The target is the archaeal 50S ribosomal protein L14e: MVVERGRVCTKLLGREAGNICAITERVDKNFAMVVGPNVRKRRCNITHLELHDTKLELPDEASDDDFINELTKMIQ

The starting binder is a nanobody, numbered sequentially rather than by an antibody scheme: EVQLAESGGGLVEPGGSLRLSCAASGRTSSIRAMGWGRQAPGKQRELVATIIRGGSTEYVDSVKGRFTISRDNAKNTVYLQMNSLKPEDTAVYYCNALFKISPNTLQLSWGQGTQVTVSS

Predicted complex (target, then binder):
Amino acid sequence: MVVERGRVCTKLLGREAGNICAITERVDKNFAMVVGPNVRKRRCNITHLELHDTKLELPDEASDDDFINELTKMIQ
Amino acid sequence: EVQLAESGGGLVEPGGSLRLSCAASGRTSSIRAMGWGRQAPGKQRELVATIIRGGSTEYVDSVKGRFTISRDNAKNTVYLQMNSLKPEDTAVYYCNALFKISPNTLQLSWGQGTQVTVSS
């Protein structure tokens, strides 16, 4: 799986563990920014994420809310 | 499905130690993380410690330095070593596992719980 903007993930650690999120930005080789319907936007160690095959195809200017809306549809 | 069986709870004096065990069975190859939560009377369940497949761990602040989670991959078993126990650690301790059920979905499963009582 590629660690990239739009990559759908699930958090494995922390009190938000088990919640779906997506990568909005890769910070460096170890960290990415994530956001989700039940995941606060924050920096997350990539090894603490389960990466999924699905990538959200959103335009470069898409907001964090656009990511959250797409992920909410997937939870349904 | 993944089934979880906890053991090792009991009554201990403050400052004492206990070691909890949790054996996973069923579709264990789908497990991505295992850990422990606890629920004290009148309080919400809180996550205590987690270990993921790569070996990384995380703890709630109140137990850091006192509790250690470890895993025996050959037995699909996790342990919680609880040292320097305090009355505030009194709770039912539940094992949990986060396992993959479909391409984009992980599910969190909980065990039946084991009582830990720290009495002064």

At one end of the site, the binder's CDR2 meets a target loop containing L12, L13 and G14. Its CDR1 forms a salt bridge with target E50, while CDR3 reaches across T10 and E50 to H52, T54 and M74. All structures and outcomes here are computed predictions, unverified by measurement. Each round mutates the template, the best design so far.

## Round 1: CDR3

In what direction, if any, would P103T+N104L+L106S move predicted binding? Downward, so the template stays.

Binder L104 gains contact with target I20 but gives up the hydrogen bond to T54. The small S106 only grazes target T10 and G18, whereas leucine rested against T10 and E50. Either loss could contribute.

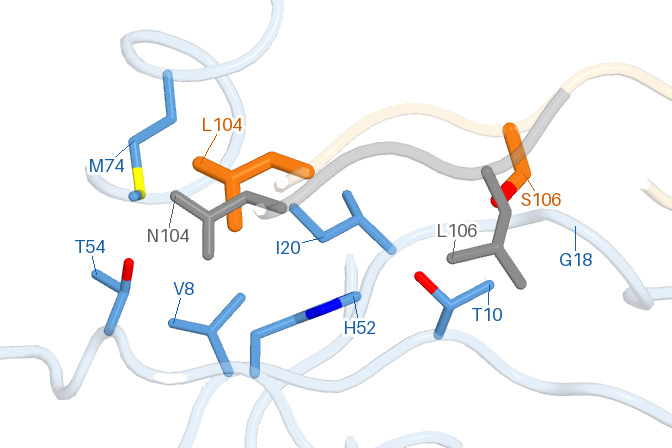
N104L+L106S, with old side chains gray and new ones orange, near target T10, I20, H52 and M74 in blue. Only one of the repeated predictions is pictured each time, with dashes for its possible hydrogen bonds; a bond that most other predictions lack is treated as absent in the text.

## Round 2: Position 58

How is E58D expected to change binding? It boosts it, and this variant becomes the template.

The shorter acid loses a hydrogen bond to target G14's backbone and only brushes L13. Elsewhere, binder K100 and P103 gain hydrogen bonds to the backbone of target L51 and D53, while some contacts with L12 and H52 disappear. The local contacts do not explain the gain; perhaps the binder settles differently.

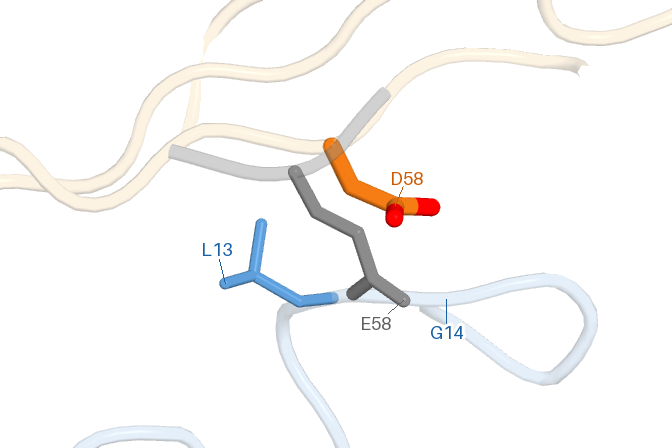
E58D beside target L13 and G14.

## Round 3: All three loops

Does A33V+D58Q+N104W weaken modelled binding? Yes, greatly, and it is discarded.

Binder V33 meets target L12 more fully, and Q58 restores the bond to G14. W104 trades hydrogen bonds with target H52, D53 and T54 for contact with I20, H52 and M74. Binder I52 loses target L12 and H48, suggesting that added bulk shifts the fit.

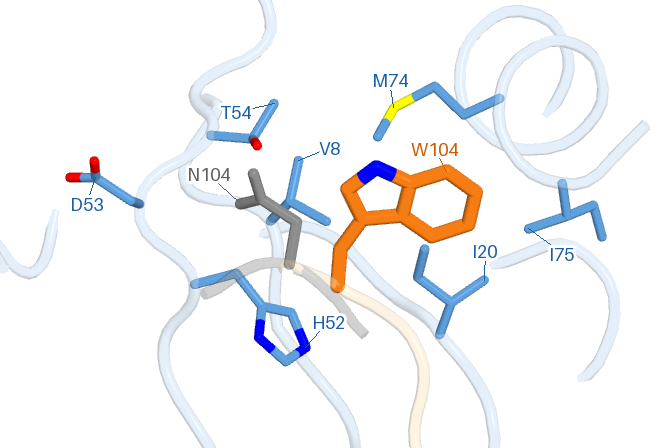
N104W among target I20, H52, T54 and M74.

## Round 4: Positions 32, 52 and 103

What should we expect of R32S+I52F+P103N relative to the template? Binding is likely much impaired, so nothing carries forward.

In the template, R32 pairs with target E50, I52 touches L12, L13 and H48, and P103 meets D53. The variant cannot be placed reliably, so contacts cannot identify the cause.

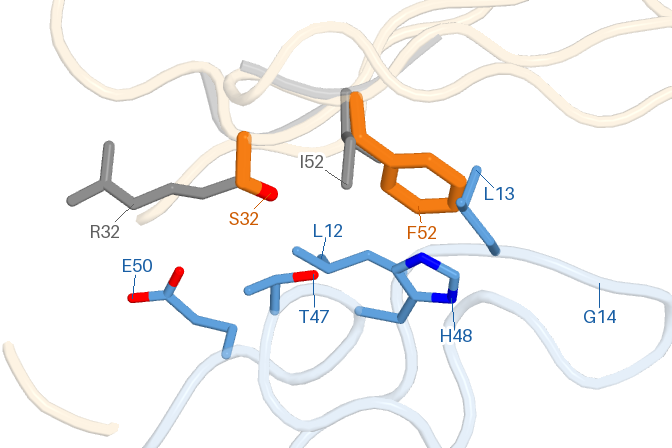
I52F+R32S laid onto the earlier design's pose, near target L12, L13, H48 and E50.

## Round 5: Positions 100, 104 and 106

Does K100R+N104F+L106Y tend to improve or spoil binding? It is predicted to improve it, and all three mutations enter the template.

Binder F104 exchanges asparagine's hydrogen bonds for contact with target I20, H52 and M74. Y106 keeps leucine's contacts with target T10 and E50, adds G18 and H52, and hydrogen-bonds to E50. R100 bonds to target H52, giving up lysine's links to E50 and L51. The rings plausibly cover this partly nonpolar surface better, though no mutation is tested alone.

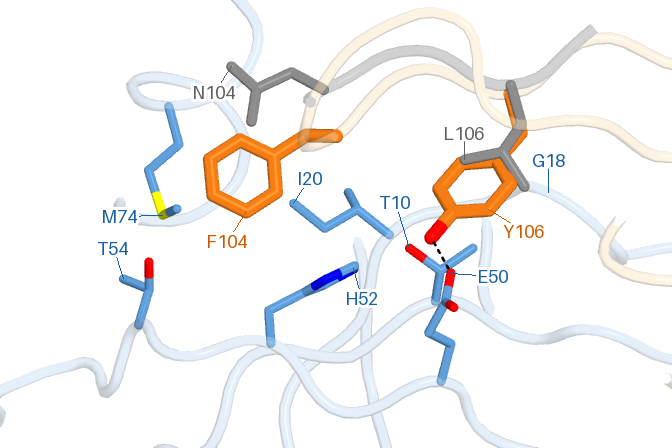
N104F+L106Y near target T10, I20, E50, H52 and M74, with the old binder laid onto the new pose.

## Round 6: Position 98

For predicted binding, is L98Y an upgrade or a downgrade? A steep downgrade, so leucine stays.

Binder L98 nestles against target L12, A17 and G18. With tyrosine, no dependable binding arrangement emerges. This single mutation shows that the position is sensitive, probably because leucine's shape and nonpolar character suit the target loop.

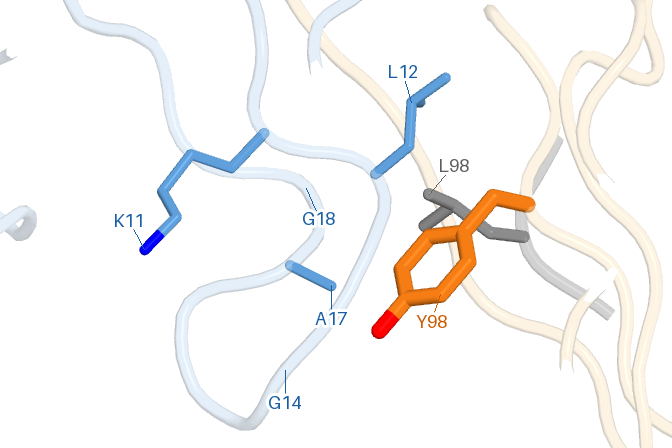
L98Y beside target L12, A17 and G18.

## Round 7: CDR1 and CDR3

Which way, if any, would R32K+F104M+Y106R move computed binding? Sharply downward, leaving the template unchanged.

Binder K32 and M104 retain their predecessors' partners. R106 forms a salt bridge with target E50 and a hydrogen bond to H52, but loses tyrosine's close fit against G18, E50 and H52. Charge pairing may be a poor substitute for that ring, although the other mutations could also matter.

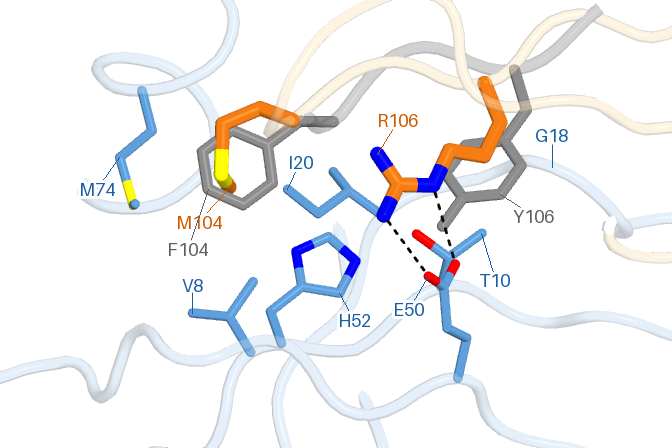
F104M+Y106R near target T10, I20, E50, H52 and M74.

## Round 8: CDR2 and CDR3

What does T50R+T57E+Y106R do to modelled binding? It erodes it severely and is dropped.

In the template, T50 lies against target L13, T57 has no lasting contact, and Y106 spans T10, G18, E50 and H52. The variant's placement is too uncertain to interpret. Y106R recurs from the previous round, which casts suspicion on it without isolating it.

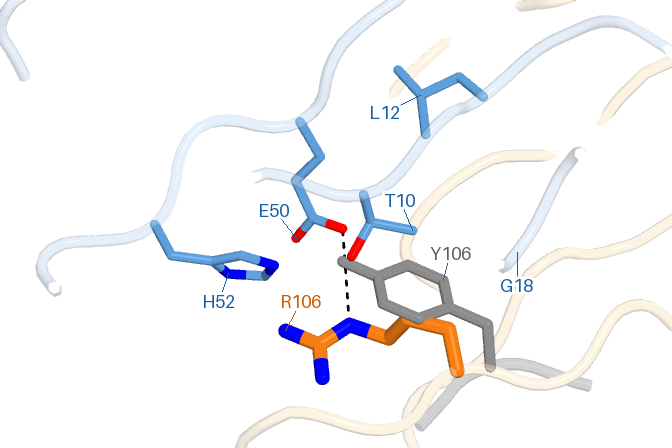
Y106R near target T10, G18, E50 and H52.

## Round 9: Positions 98 and 104

Is L98D+F104P expected to weaken binding? Yes, by a wide margin, and the template stands.

No trustworthy complex emerges. Aspartate may put a charge where leucine met target L12, A17 and G18, while proline constrains the backbone and removes the aromatic surface facing I20, H52 and M74.

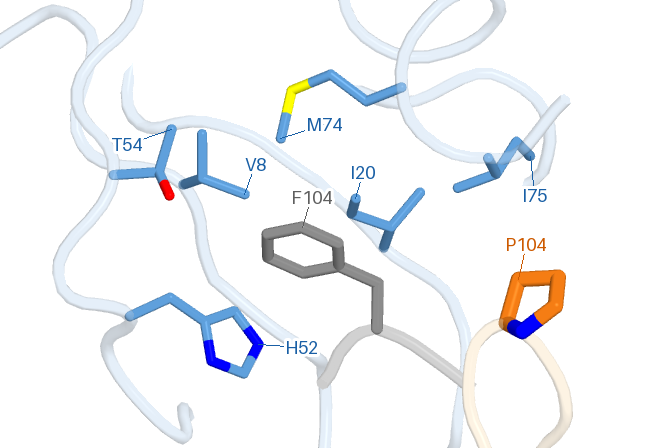
F104P laid onto the earlier design's pose, near target I20, H52 and M74.

## Round 10: Positions 98, 104 and 106

How should L98N+F104L+Y106N compare with the template? Binding is likely far poorer, so it is set aside.

The original side chains cover the target from L12 across E50 to M74. Their replacements have no reliable placement, so lost nonpolar coverage is only an inferred cause.

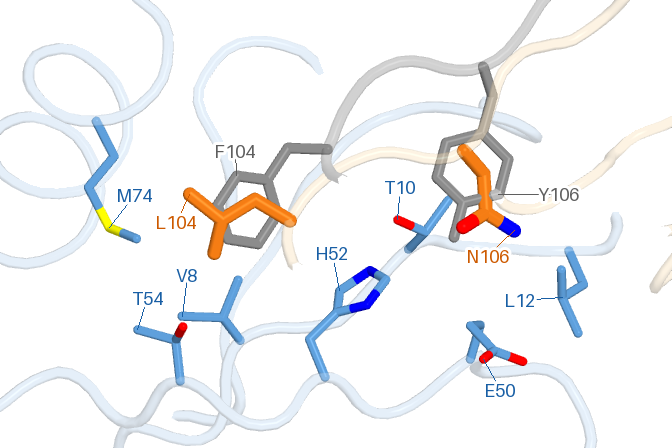
Y106N+F104L near target T10, E50, H52 and M74.

## Round 11: Positions 52, 56 and 103

Would I52T+S56A+P103R tend to help or spoil binding? The prediction is that it helps, making this the template.

Binder T52 keeps contact with target L12 and L13, and A56 leans on T47 where serine made a hydrogen bond. Whereas proline skimmed target H52, R103 forms a salt bridge with D53 and a hydrogen bond to T54. That charge pairing is a plausible contributor, though all three mutations arrive together.

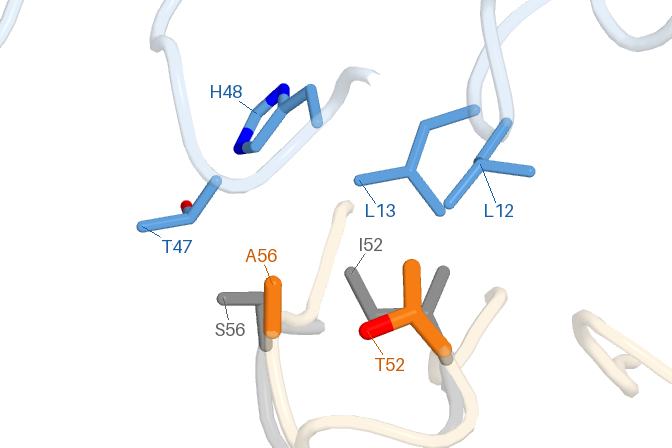
I52T+S56A beside target L12, L13, T47 and H48.

## Round 12: Positions 99 and 102

Is F99L+S102G an upgrade or a downgrade for computed binding? An upgrade, and both mutations are kept.

Neither binder position touches the target consistently, before or after, so contacts do not explain this. The mutations might help CDR3 adopt its bound shape.

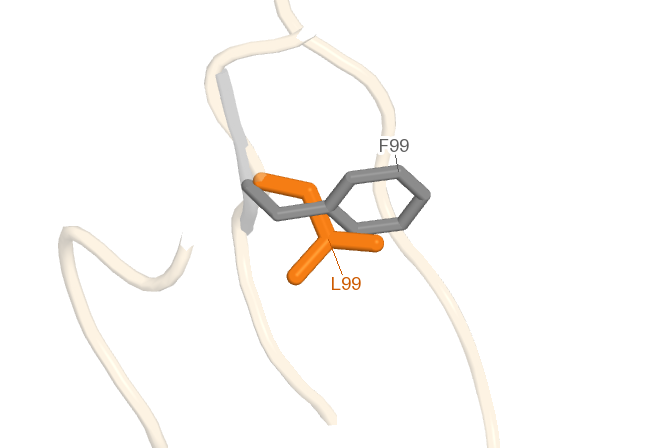
F99L, with no target residue close enough to be drawn.

## Round 13: Positions 32, 58 and 103

In what direction, if any, would R32V+D58V+R103H shift predicted binding? Downward, so the template holds.

Binder V58 touches target L13 as aspartate did. V32 meets target L12 but forfeits the salt bridge to E50, and H103 replaces arginine's bonds to D53 and T54 with glancing contact. Losing these charge pairs probably contributes.

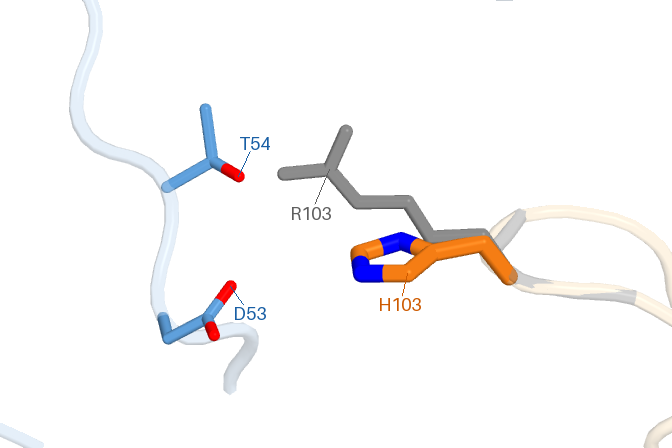
R103H beside target D53 and T54.

## Round 14: Positions 52, 98 and 104

How does T52G+L98F+F104Y change expected binding? It erodes it heavily and is rejected.

Binder G52 loses target L12 and scarcely reaches L13. F98 also loses L12, while keeping A17 and G18. Y104 gains a hydrogen bond to target T54 but loses V8. Poorer coverage of the target's leucines is one likely cost.

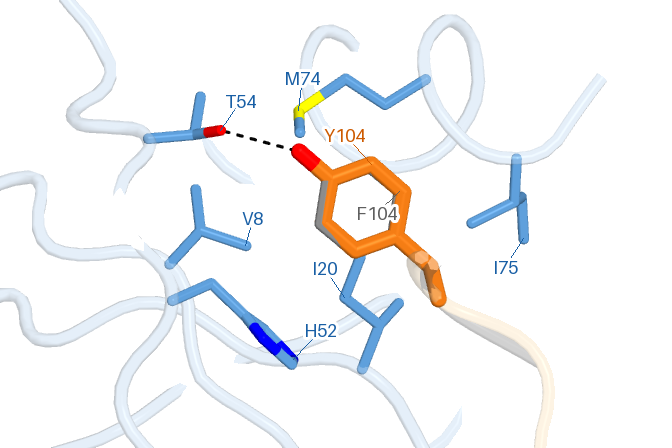
F104Y among target V8, I20, H52, T54 and M74.

## Round 15: Positions 50, 103 and 104

Does T50L+R103Y+F104L weaken predicted binding? Yes, it does, and none of it is kept.

Binder L50 still meets target L13. Y103 hydrogen-bonds to target D53 and T54 but cannot supply arginine's salt bridge. L104 loses target V8, and Y106 no longer rests against E50, so both charge and fit may suffer.

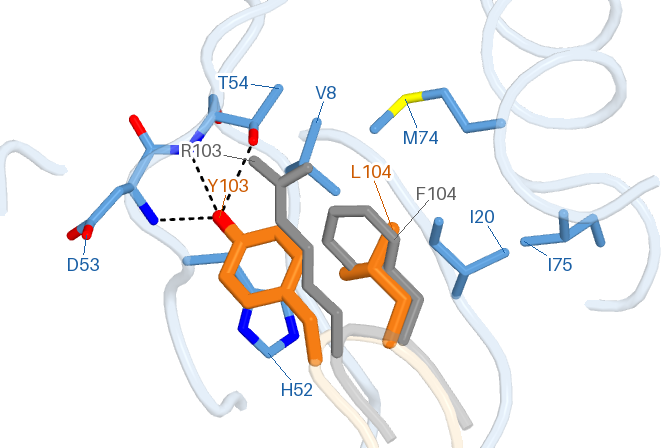
F104L+R103Y near target V8, I20, H52, D53 and T54.

## Round 16: Positions 98 and 104

What is the expected outcome of L98K+F104L against the template? Binding is likely greatly impaired, so the template remains.

Binder K98 keeps target A17 but loses L12 and G18, L104 again misses V8, and Y106 loses G18. The drop exceeds that of the previous round, which shares F104L, hinting that lysine suits position 98 poorly.

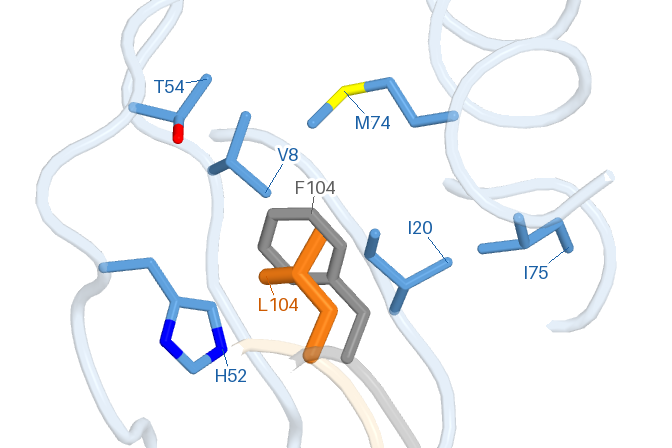
F104L among target V8, I20, H52 and M74.

## What the target wants

The best design comes from round 12 and carries I52T+S56A+E58D+F99L+K100R+S102G+P103R+N104F+L106Y. It is predicted to bind far better than the start, with a confidently modelled interface.

Its sequence is: EVQLAESGGGLVEPGGSLRLSCAASGRTSSIRAMGWGRQAPGKQRELVATITRGGATDYVDSVKGRFTISRDNAKNTVYLQMNSLKPEDTAVYYCNALLRIGRFTYQLSWGQGTQVTVSS

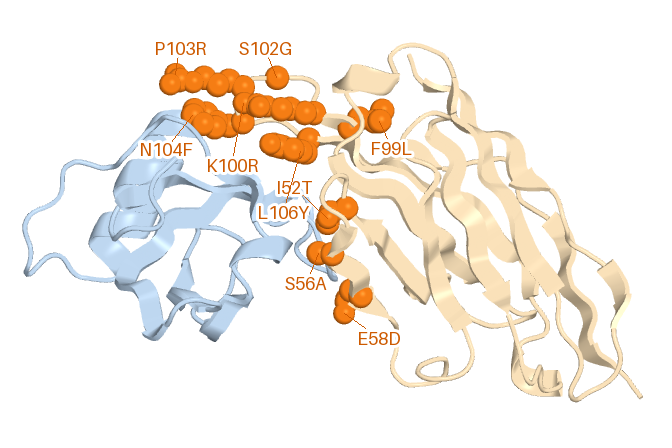
The whole final complex, with the target pale blue, the binder pale orange and side chains that differ from the start as orange spheres.

The predictions favor well-fitted nonpolar and aromatic side chains in CDR3: leucine at 98 against target L12, A17 and G18, phenylalanine at 104 against V8, I20, H52 and M74, and tyrosine at 106 across T10, G18, E50 and H52. They also favor arginines at binder 32 and 103, paired with target E50 and D53. In CDR2, compact T50, T52 and D58 cover the target's L12 and L13, while A56 meets T47. Binder L99 and G102 are favored as a pair despite making no steady contact.

The predictions argue against replacing binder L98 with aromatic, polar or charged residues, exchanging F104 or Y106, or removing the positive partners of the target's acids. Only E58D and L98Y are tested alone, so the other preferences are inferences from combined mutations.